The target is a pathogenicity island protein from Staphylococcaceae.

Target sequence, possibly a single domain: MIITSGQATIDDRARNIGLIVGIPYELYMWTVSRYSTLYMEYINNKWIVWRETYDSNKPNCISYKNIACSNDFNKVLTSAKKYMSYVKSKRSEDK

Starting binder sequence: SLIEDLPKVAEFLEINFEIARKLYEEIVEAGGNASEKLLKSFEGALKRLERLERIYEQVAKEIAQ

A model of the two together, with the target as the first chain:
């Protein structure tokens, strides 16, 4: 009963890497910057993580970056964590 | 933490509301001649607003618990 005793839901695991739980068991979010958001969502039996970036001066210009897609939650969460760590390290280097 | 999460979500809700408003104004100014790209962008903005509103309500609900 270790998983039950540990009580680590997938929501808890998403929170642990810094994601906001938007819709329990279905949708997580990370506010990358003022004009960019990362989402992790369960759609059609797959977990998908992607990033959206907005141009505040050109509202019809939205950039999308696909990061991972798999039916395996752990695989997608791991990819999200790696991407988030990469983005955070790039900010430190940029001063 | 949940308390820090709510203002972050609120900021994106505000940003996407302004995007949707600007797109709507462009559609109105086009007077029936709005491009398919512009119409699709507006539809996308509305869907993003719906998503962010649902996230905001859920986070606010969890804070209240």
């Amino acid at each position: 009963m270790i998983i039950t005793s540990g009580q680590a839901t997938i929501d808890d695991r998403a929170r642990n890497i810094g994601l906001i739980v938007g819709i329990p068991y279905e949708l997580y979010m990370w506010t990358v910057s003022r004009y960019s958001t990362l989402y992790m969502e369960y759609i059609n039996n797959k977990w998908i993580v992607w990033r959206e970036t907005y141009d505040s001066n050109k509202p019809n210009c939205i950039s999308y970056k696909n990061i991972a897609c798999s039916n395996d939650f752990n695989k997608v969460l791991t990819s999200a964590k790696k991407y988030m760590s990469y983005v955070k390290s790039k900010r430190s280097e940029d001063k | 933490s949940l308390i820090e999460d709510l203002p972050k979500v609120a900021e994106f809700l505000e940003i996407n509301f302004e995007i949707a408003r600007k797109l709507y104004e462009e559609i109105v100014e086009a007077g029936g001649n709005a491009s398919e790209k512009l119409l699709k962008s507006f539809e996308g903005a509305l869907k993003r607003l719906e998503r962010l509103e649902r996230i905001y309500e859920q986070v606010a609900k969890e804070i209240a618990q």

All structures and binding outcomes described here are computed predictions rather than measurements.

## Lys8 to Ser and Phe12 to Asn

The predicted binding outlook for Lys8 to Ser with Phe12 to Asn, both in the binder's first helix, is neutral. Phe12 lies against target Thr31, Tyr54 and the stretch from Arg34 to Thr37. Asn12 exchanges this packing for hydrogen bonds to target Thr31 and Thr37, while Ser8 bonds to the same Thr31, which Lys8 only grazes. Gains and losses may cancel, and the starting design remains the incumbent, the best so far.

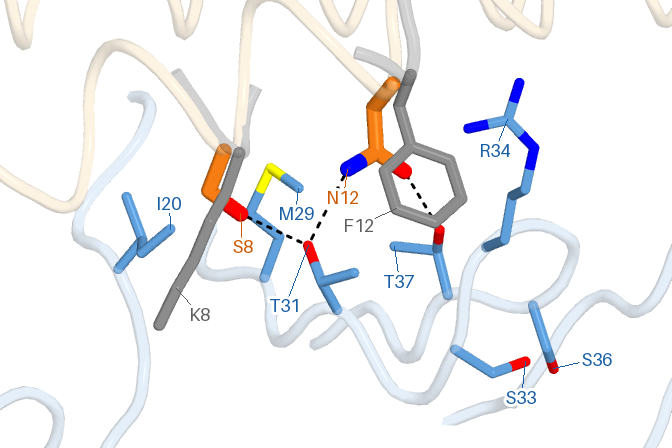
Lys8 to Ser and Phe12 to Asn near target Thr31, Arg34 and Thr37, with old side chains gray, new ones orange and target residues blue. Dashes in these pictures mark polar contacts in a single prediction; the description keeps to bonds found in a majority of the models.

## Phe12 to Ala

The Phe12 to Ala variant shows much better predicted binding. Alanine gives up the ring's broad contacts and merely brushes target Met29 and Thr31. Elsewhere, binder Lys8 now meets target Ile20 and binder Asn16 meets target Tyr54, although the salt bridge from binder Glu62 to target Arg15 disappears. The bulky ring may have kept the helix from settling onto the target's strands. This variant becomes the incumbent.

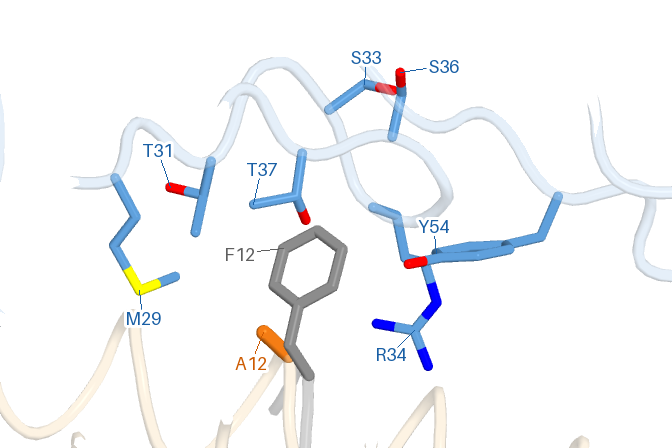
Phe12 to Ala beside target Met29, Thr31, Thr37 and Tyr54.

## Ile15 to Glu and Arg48 to Tyr

Once Ile15 to Glu and Arg48 to Tyr are in the sequence, affinity is expected to be far lower. In the incumbent, Ile15 rests on target loop residues Arg34 and Tyr35, and Arg48, in the second helix, on target Tyr54. The variant cannot be placed reliably on the target, and neither substitution can be blamed separately.

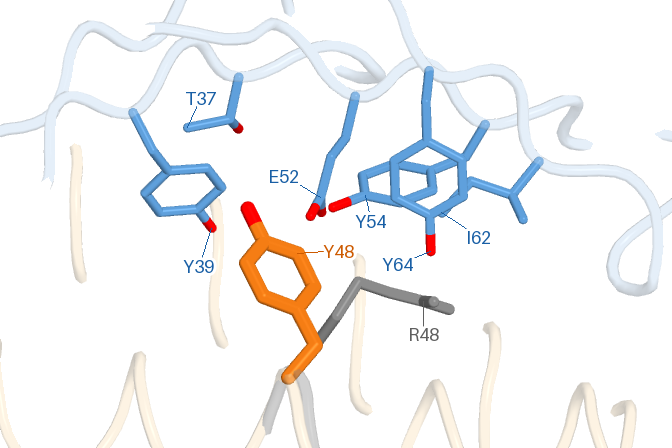
Arg48 to Tyr, overlaid on the incumbent's pose, near target Glu52, Tyr54, Ile62 and Tyr64.

## Asn16 to His

The modelled outcome of Asn16 to His for engagement of the target is an improvement. Asparagine at this first-helix position already touches target Tyr54; histidine keeps that contact and adds a hydrogen bond to it. A compact polar ring plausibly suits tyrosine, which offers both an aromatic face and a hydroxyl. His16 joins Ala12 in the incumbent.

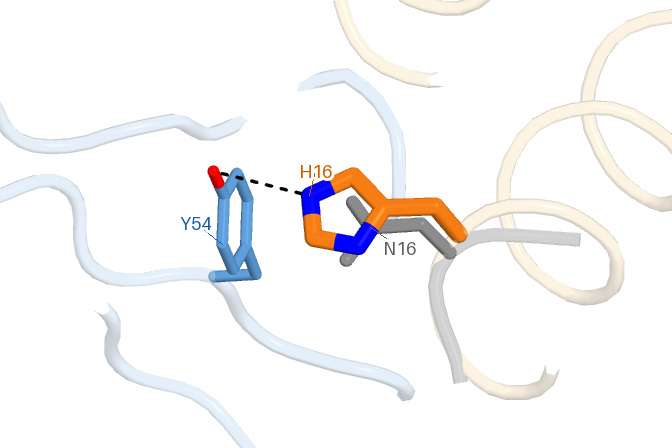
Asn16 to His beside target Tyr54.

## Arg51 to His and Ile55 to Ala

With Arg51 to His and Ile55 to Ala in the binder, the computed verdict is greatly worsened binding. Arg51 lies along target Leu27 and Tyr39 and forms a salt bridge with target Glu52, while Ile55, a helical turn away, covers target Gly22, Leu27 and Met29. Shortening both probably sacrifices charge pairing and nonpolar contact together. No dependable bound arrangement emerges.

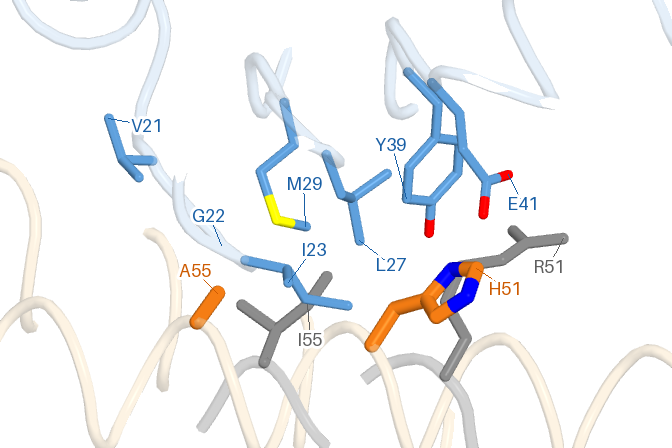
Arg51 to His and Ile55 to Ala near target Gly22, Leu27, Met29 and Tyr39.

## Ile15 to Trp

Relative to the incumbent, Ile15 to Trp is predicted to be detrimental to binding. Tryptophan retains isoleucine's contacts with target Arg34 and Tyr35 and extends to target Ser56, but binder Lys22 loses its hydrogen bond to that serine's backbone. The larger side chain appears to gain its reach at a neighbour's expense.

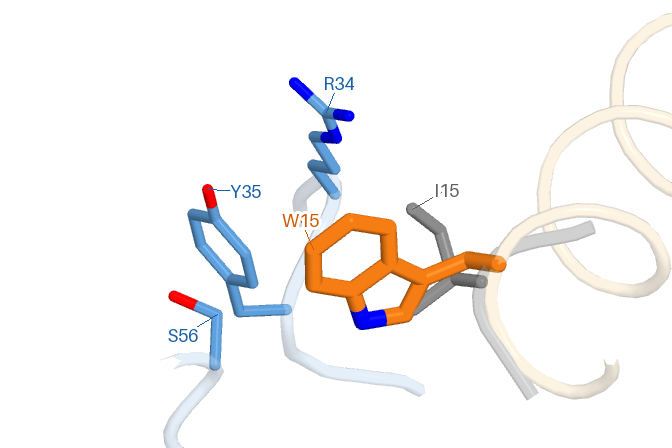
Ile15 to Trp among target Arg34, Tyr35 and Ser56.

## Ile55 to Trp

For Ile55 to Trp, the predicted binding outlook is strongly negative. Isoleucine fits over target Gly22, Leu27 and Met29, whereas the tryptophan variant finds no convincing position. Glycine lets a helix approach a strand closely, which may leave too little room for an indole ring.

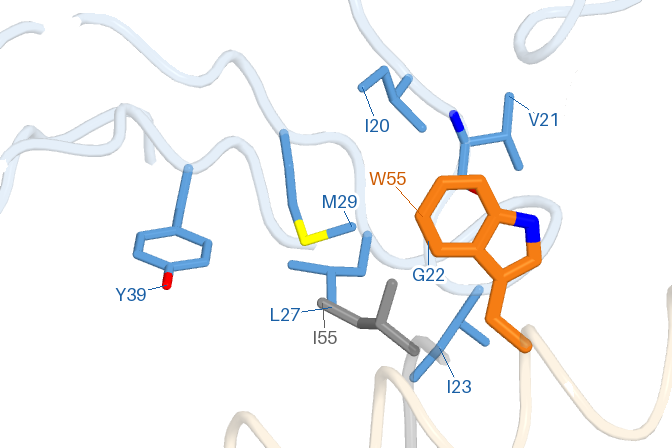
Ile55 to Trp near target Gly22, Leu27 and Met29.

## His16 to Leu

The His16 to Leu variant shows much poorer modelled binding. Leucine cannot form histidine's hydrogen bond, and it leaves target Tyr54 for target Met29 as the binder shifts. Binder Lys8 and Val9 part from target Ile20, and binder Arg48 from target Ile62; a new salt bridge between binder Arg51 and target Glu41 does not compensate. A polar residue here may help keep the helices in register with the target.

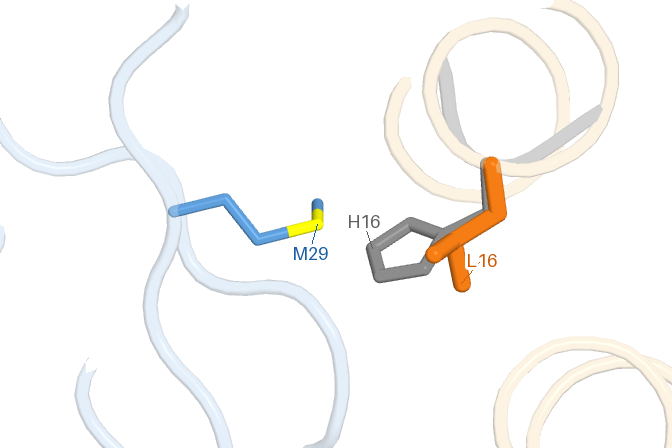
His16 to Leu near target Met29, with the earlier binder overlaid on the new pose.

## Glu11 to Gln

Once Glu11 to Gln is made, affinity is expected to be about the same. The salt bridge from this first-helix glutamate to target Arg34 gives way to a glancing contact. The ion pair seems to contribute little, as is common where water competes for the charges. The incumbent keeps Glu11.

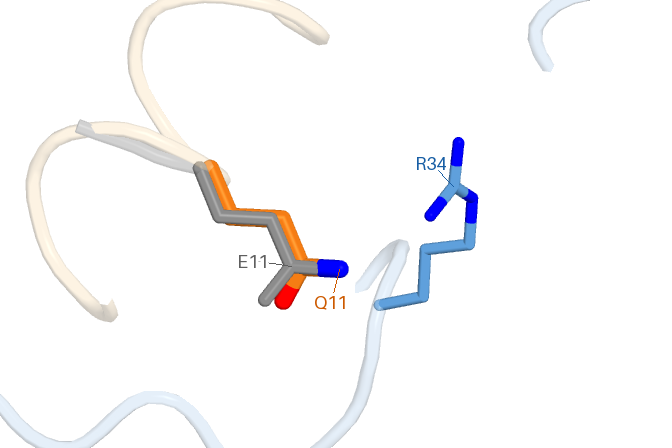
Glu11 to Gln beside target Arg34.

## His16 to Trp

The computed outcome of His16 to Trp is a large loss of target engagement. Histidine sits against target Tyr54 and hydrogen-bonds to it, but tryptophan yields no trustworthy complex. Taken with asparagine and leucine, this suggests that the site favors modest size with polarity, and that aromatic character alone is insufficient.

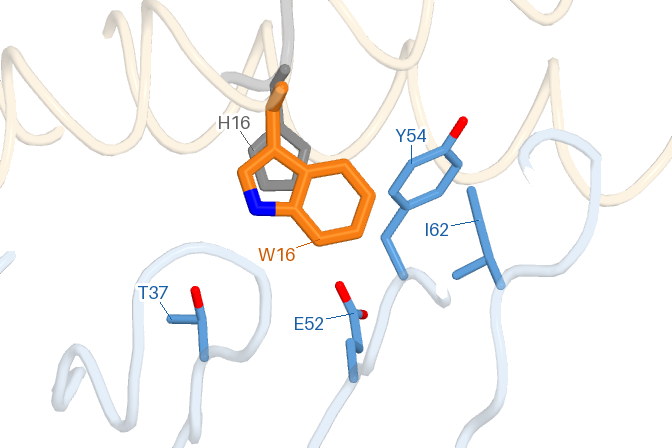
His16 to Trp near target Thr37, Glu52, Tyr54 and Ile62.

## Lys8 to Tyr and Arg48 to Glu

The predicted verdict on Lys8 to Tyr with Arg48 to Glu is sharply worsened binding. In the incumbent, Lys8 leans on target Ile20, while Arg48 spans target Tyr54 and Ile62 and hydrogen-bonds to target Tyr64. The variant's placement is uncertain. A shorter, negative side chain near target Glu52 could be unfavorable, but its effect cannot be separated from that of the new tyrosine.

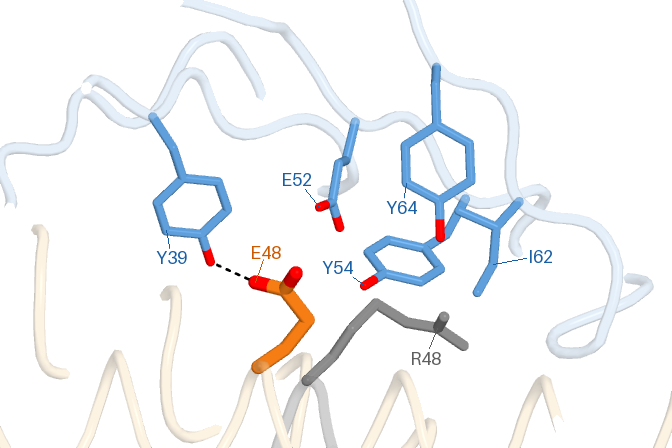
Arg48 to Glu near target Glu52, Tyr54, Ile62 and Tyr64.

## Arg51 to His

Arg51 to His alone is expected to be highly detrimental to binding relative to the incumbent. Histidine is shorter and mostly uncharged, so it probably cannot both cover target Leu27 and Tyr39 and pair with target Glu52 as arginine does. Even with binder Ile55 intact, this substitution is enough to leave the complex poorly defined.

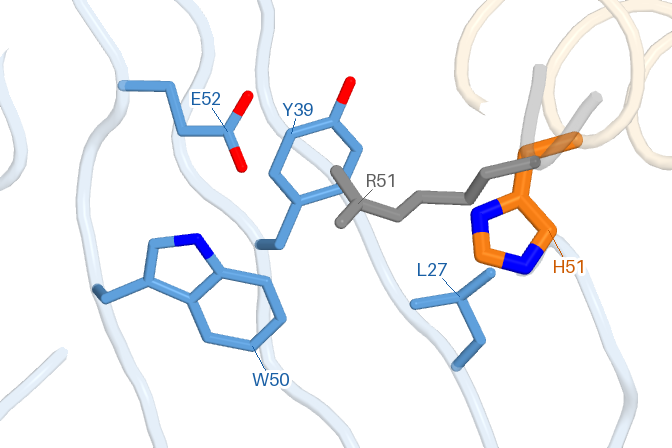
Arg51 to His near target Leu27, Tyr39, Trp50 and Glu52.

## Ala12 to Gln and Gln58 to Asn

The modelled binding outlook for Ala12 to Gln with Gln58 to Asn is positive. Where alanine scarcely reaches target Thr31, Gln12 lies against it and hydrogen-bonds to target Thr37 and the backbone of target Arg34. In the second helix, Asn58 keeps contact with target Pro24 but loses target Gly22. Binder His16 still touches target Tyr54, though without its hydrogen bond.

Slender, flexible glutamine may reach polar partners without the crowding suspected for phenylalanine, but the gain belongs to the pair of substitutions. Both enter the incumbent.

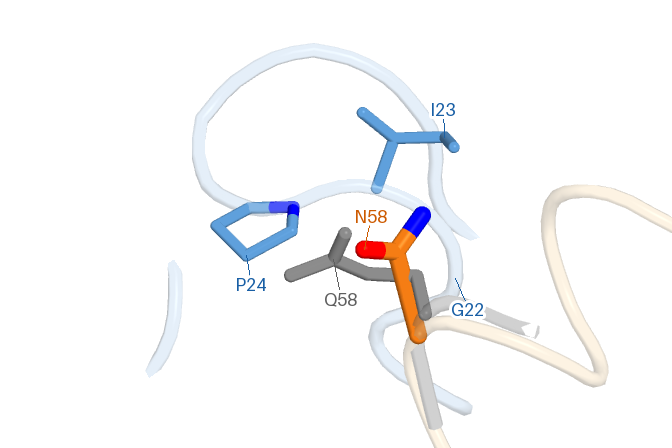
Gln58 to Asn near target Gly22, Ile23 and Pro24.

## Leu52 to Arg

With Leu52 to Arg in the sequence, predicted affinity is far lower. Leucine's nonpolar contact with target Met29 is replaced by hydrogen bonds to target Thr37 and Tyr39. Among other changes, binder Lys8 moves from target Ile20 to Thr31, binder Gln12 switches its backbone partner from target Arg34 to Ser33, and binder Ser41 leaves target Asn60. The new bonds probably fail to repay the cost of accommodating a long, charged side chain.

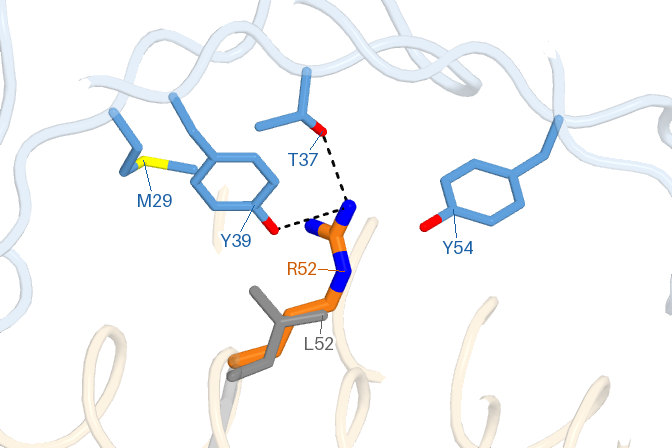
Leu52 to Arg near target Met29, Thr37, Tyr39 and Tyr54.

## Ile15 to Val

The computed outcome of Ile15 to Val is essentially no change in engagement. Valine is one carbon smaller yet still meets target Arg34 and Tyr35, so a small branched side chain seems sufficient for this loop. The incumbent retains Ile15.

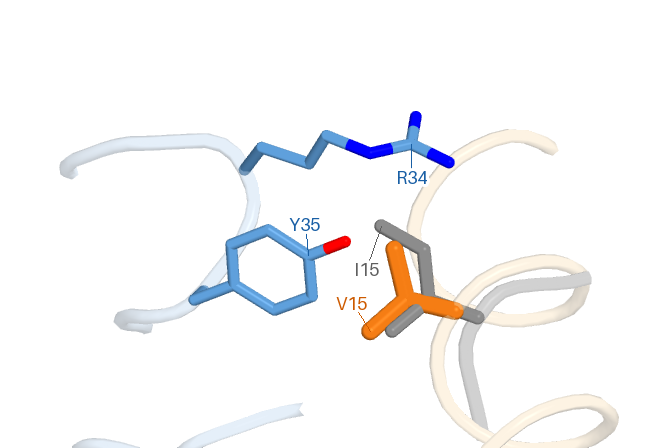
Ile15 to Val beside target Arg34 and Tyr35.

## Phe17 to Tyr

With Phe17 to Tyr in the binder, the verdict is that predicted binding holds steady. Neither ring at this first-helix position makes lasting contact with the target, so the added hydroxyl has no evident partner there. Phe17 stays.

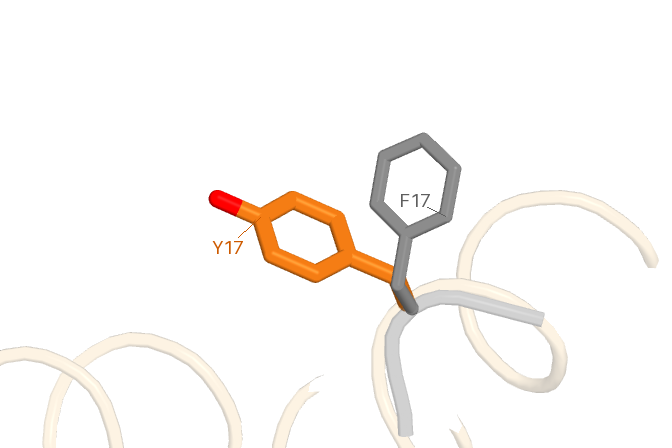
Phe17 to Tyr, with no target residue close enough to be drawn.

## Glu57 to Ser

Relative to the incumbent, Glu57 to Ser is expected to be neutral for binding. Neither side chain at this second-helix position engages the target consistently, which may explain why removing the charge matters little. The incumbent is unchanged.

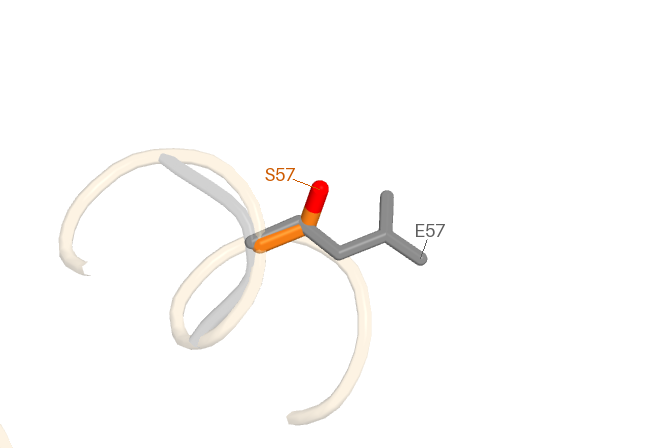
Glu57 to Ser, with no target residue near enough to show.

## The resulting design

The best design overall carries Phe12 to Gln (by way of alanine), Asn16 to His and Gln58 to Asn. It is predicted to bind far better than the starting design, and its interface is modelled with confidence.

Final binder sequence: SLIEDLPKVAEQLEIHFEIARKLYEEIVEAGGNASEKLLKSFEGALKRLERLERIYENVAKEIAQ

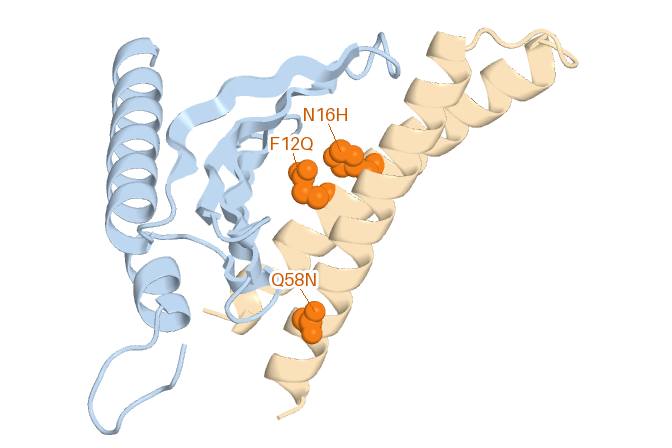
The whole final complex, with the target pale blue, the binder pale orange and the side chains that differ from the start as orange spheres.

## What the target favors

On the binder's second helix, the predictions favor arginine at 51, pairing with target Glu52, and medium-sized aliphatic residues at 52 and 55, over the patch formed by target Gly22, Leu27 and Met29. Arginine at 48, against target Tyr54, Ile62 and Tyr64, appears worth keeping, and asparagine at 58 is compatible with target Pro24, although both judgments rest on paired substitutions.

On the first helix, they favor histidine at 16 beside target Tyr54, and isoleucine or valine at 15 against target Arg34 and Tyr35. Position 12 does well with alanine or, alongside binder Asn58, better still with a glutamine that reaches target Thr37 and the neighbouring loop. The substitutions tried at binder positions 11, 17 and 57 make little difference.

The predictions disfavor bulky aromatics at binder positions 12, 15, 16 and 55, as well as leucine at 16, histidine at 51 and arginine at 52. On this surface they tend to reward side chains that fit the available space, and added contacts alone are a poor guide to predicted binding.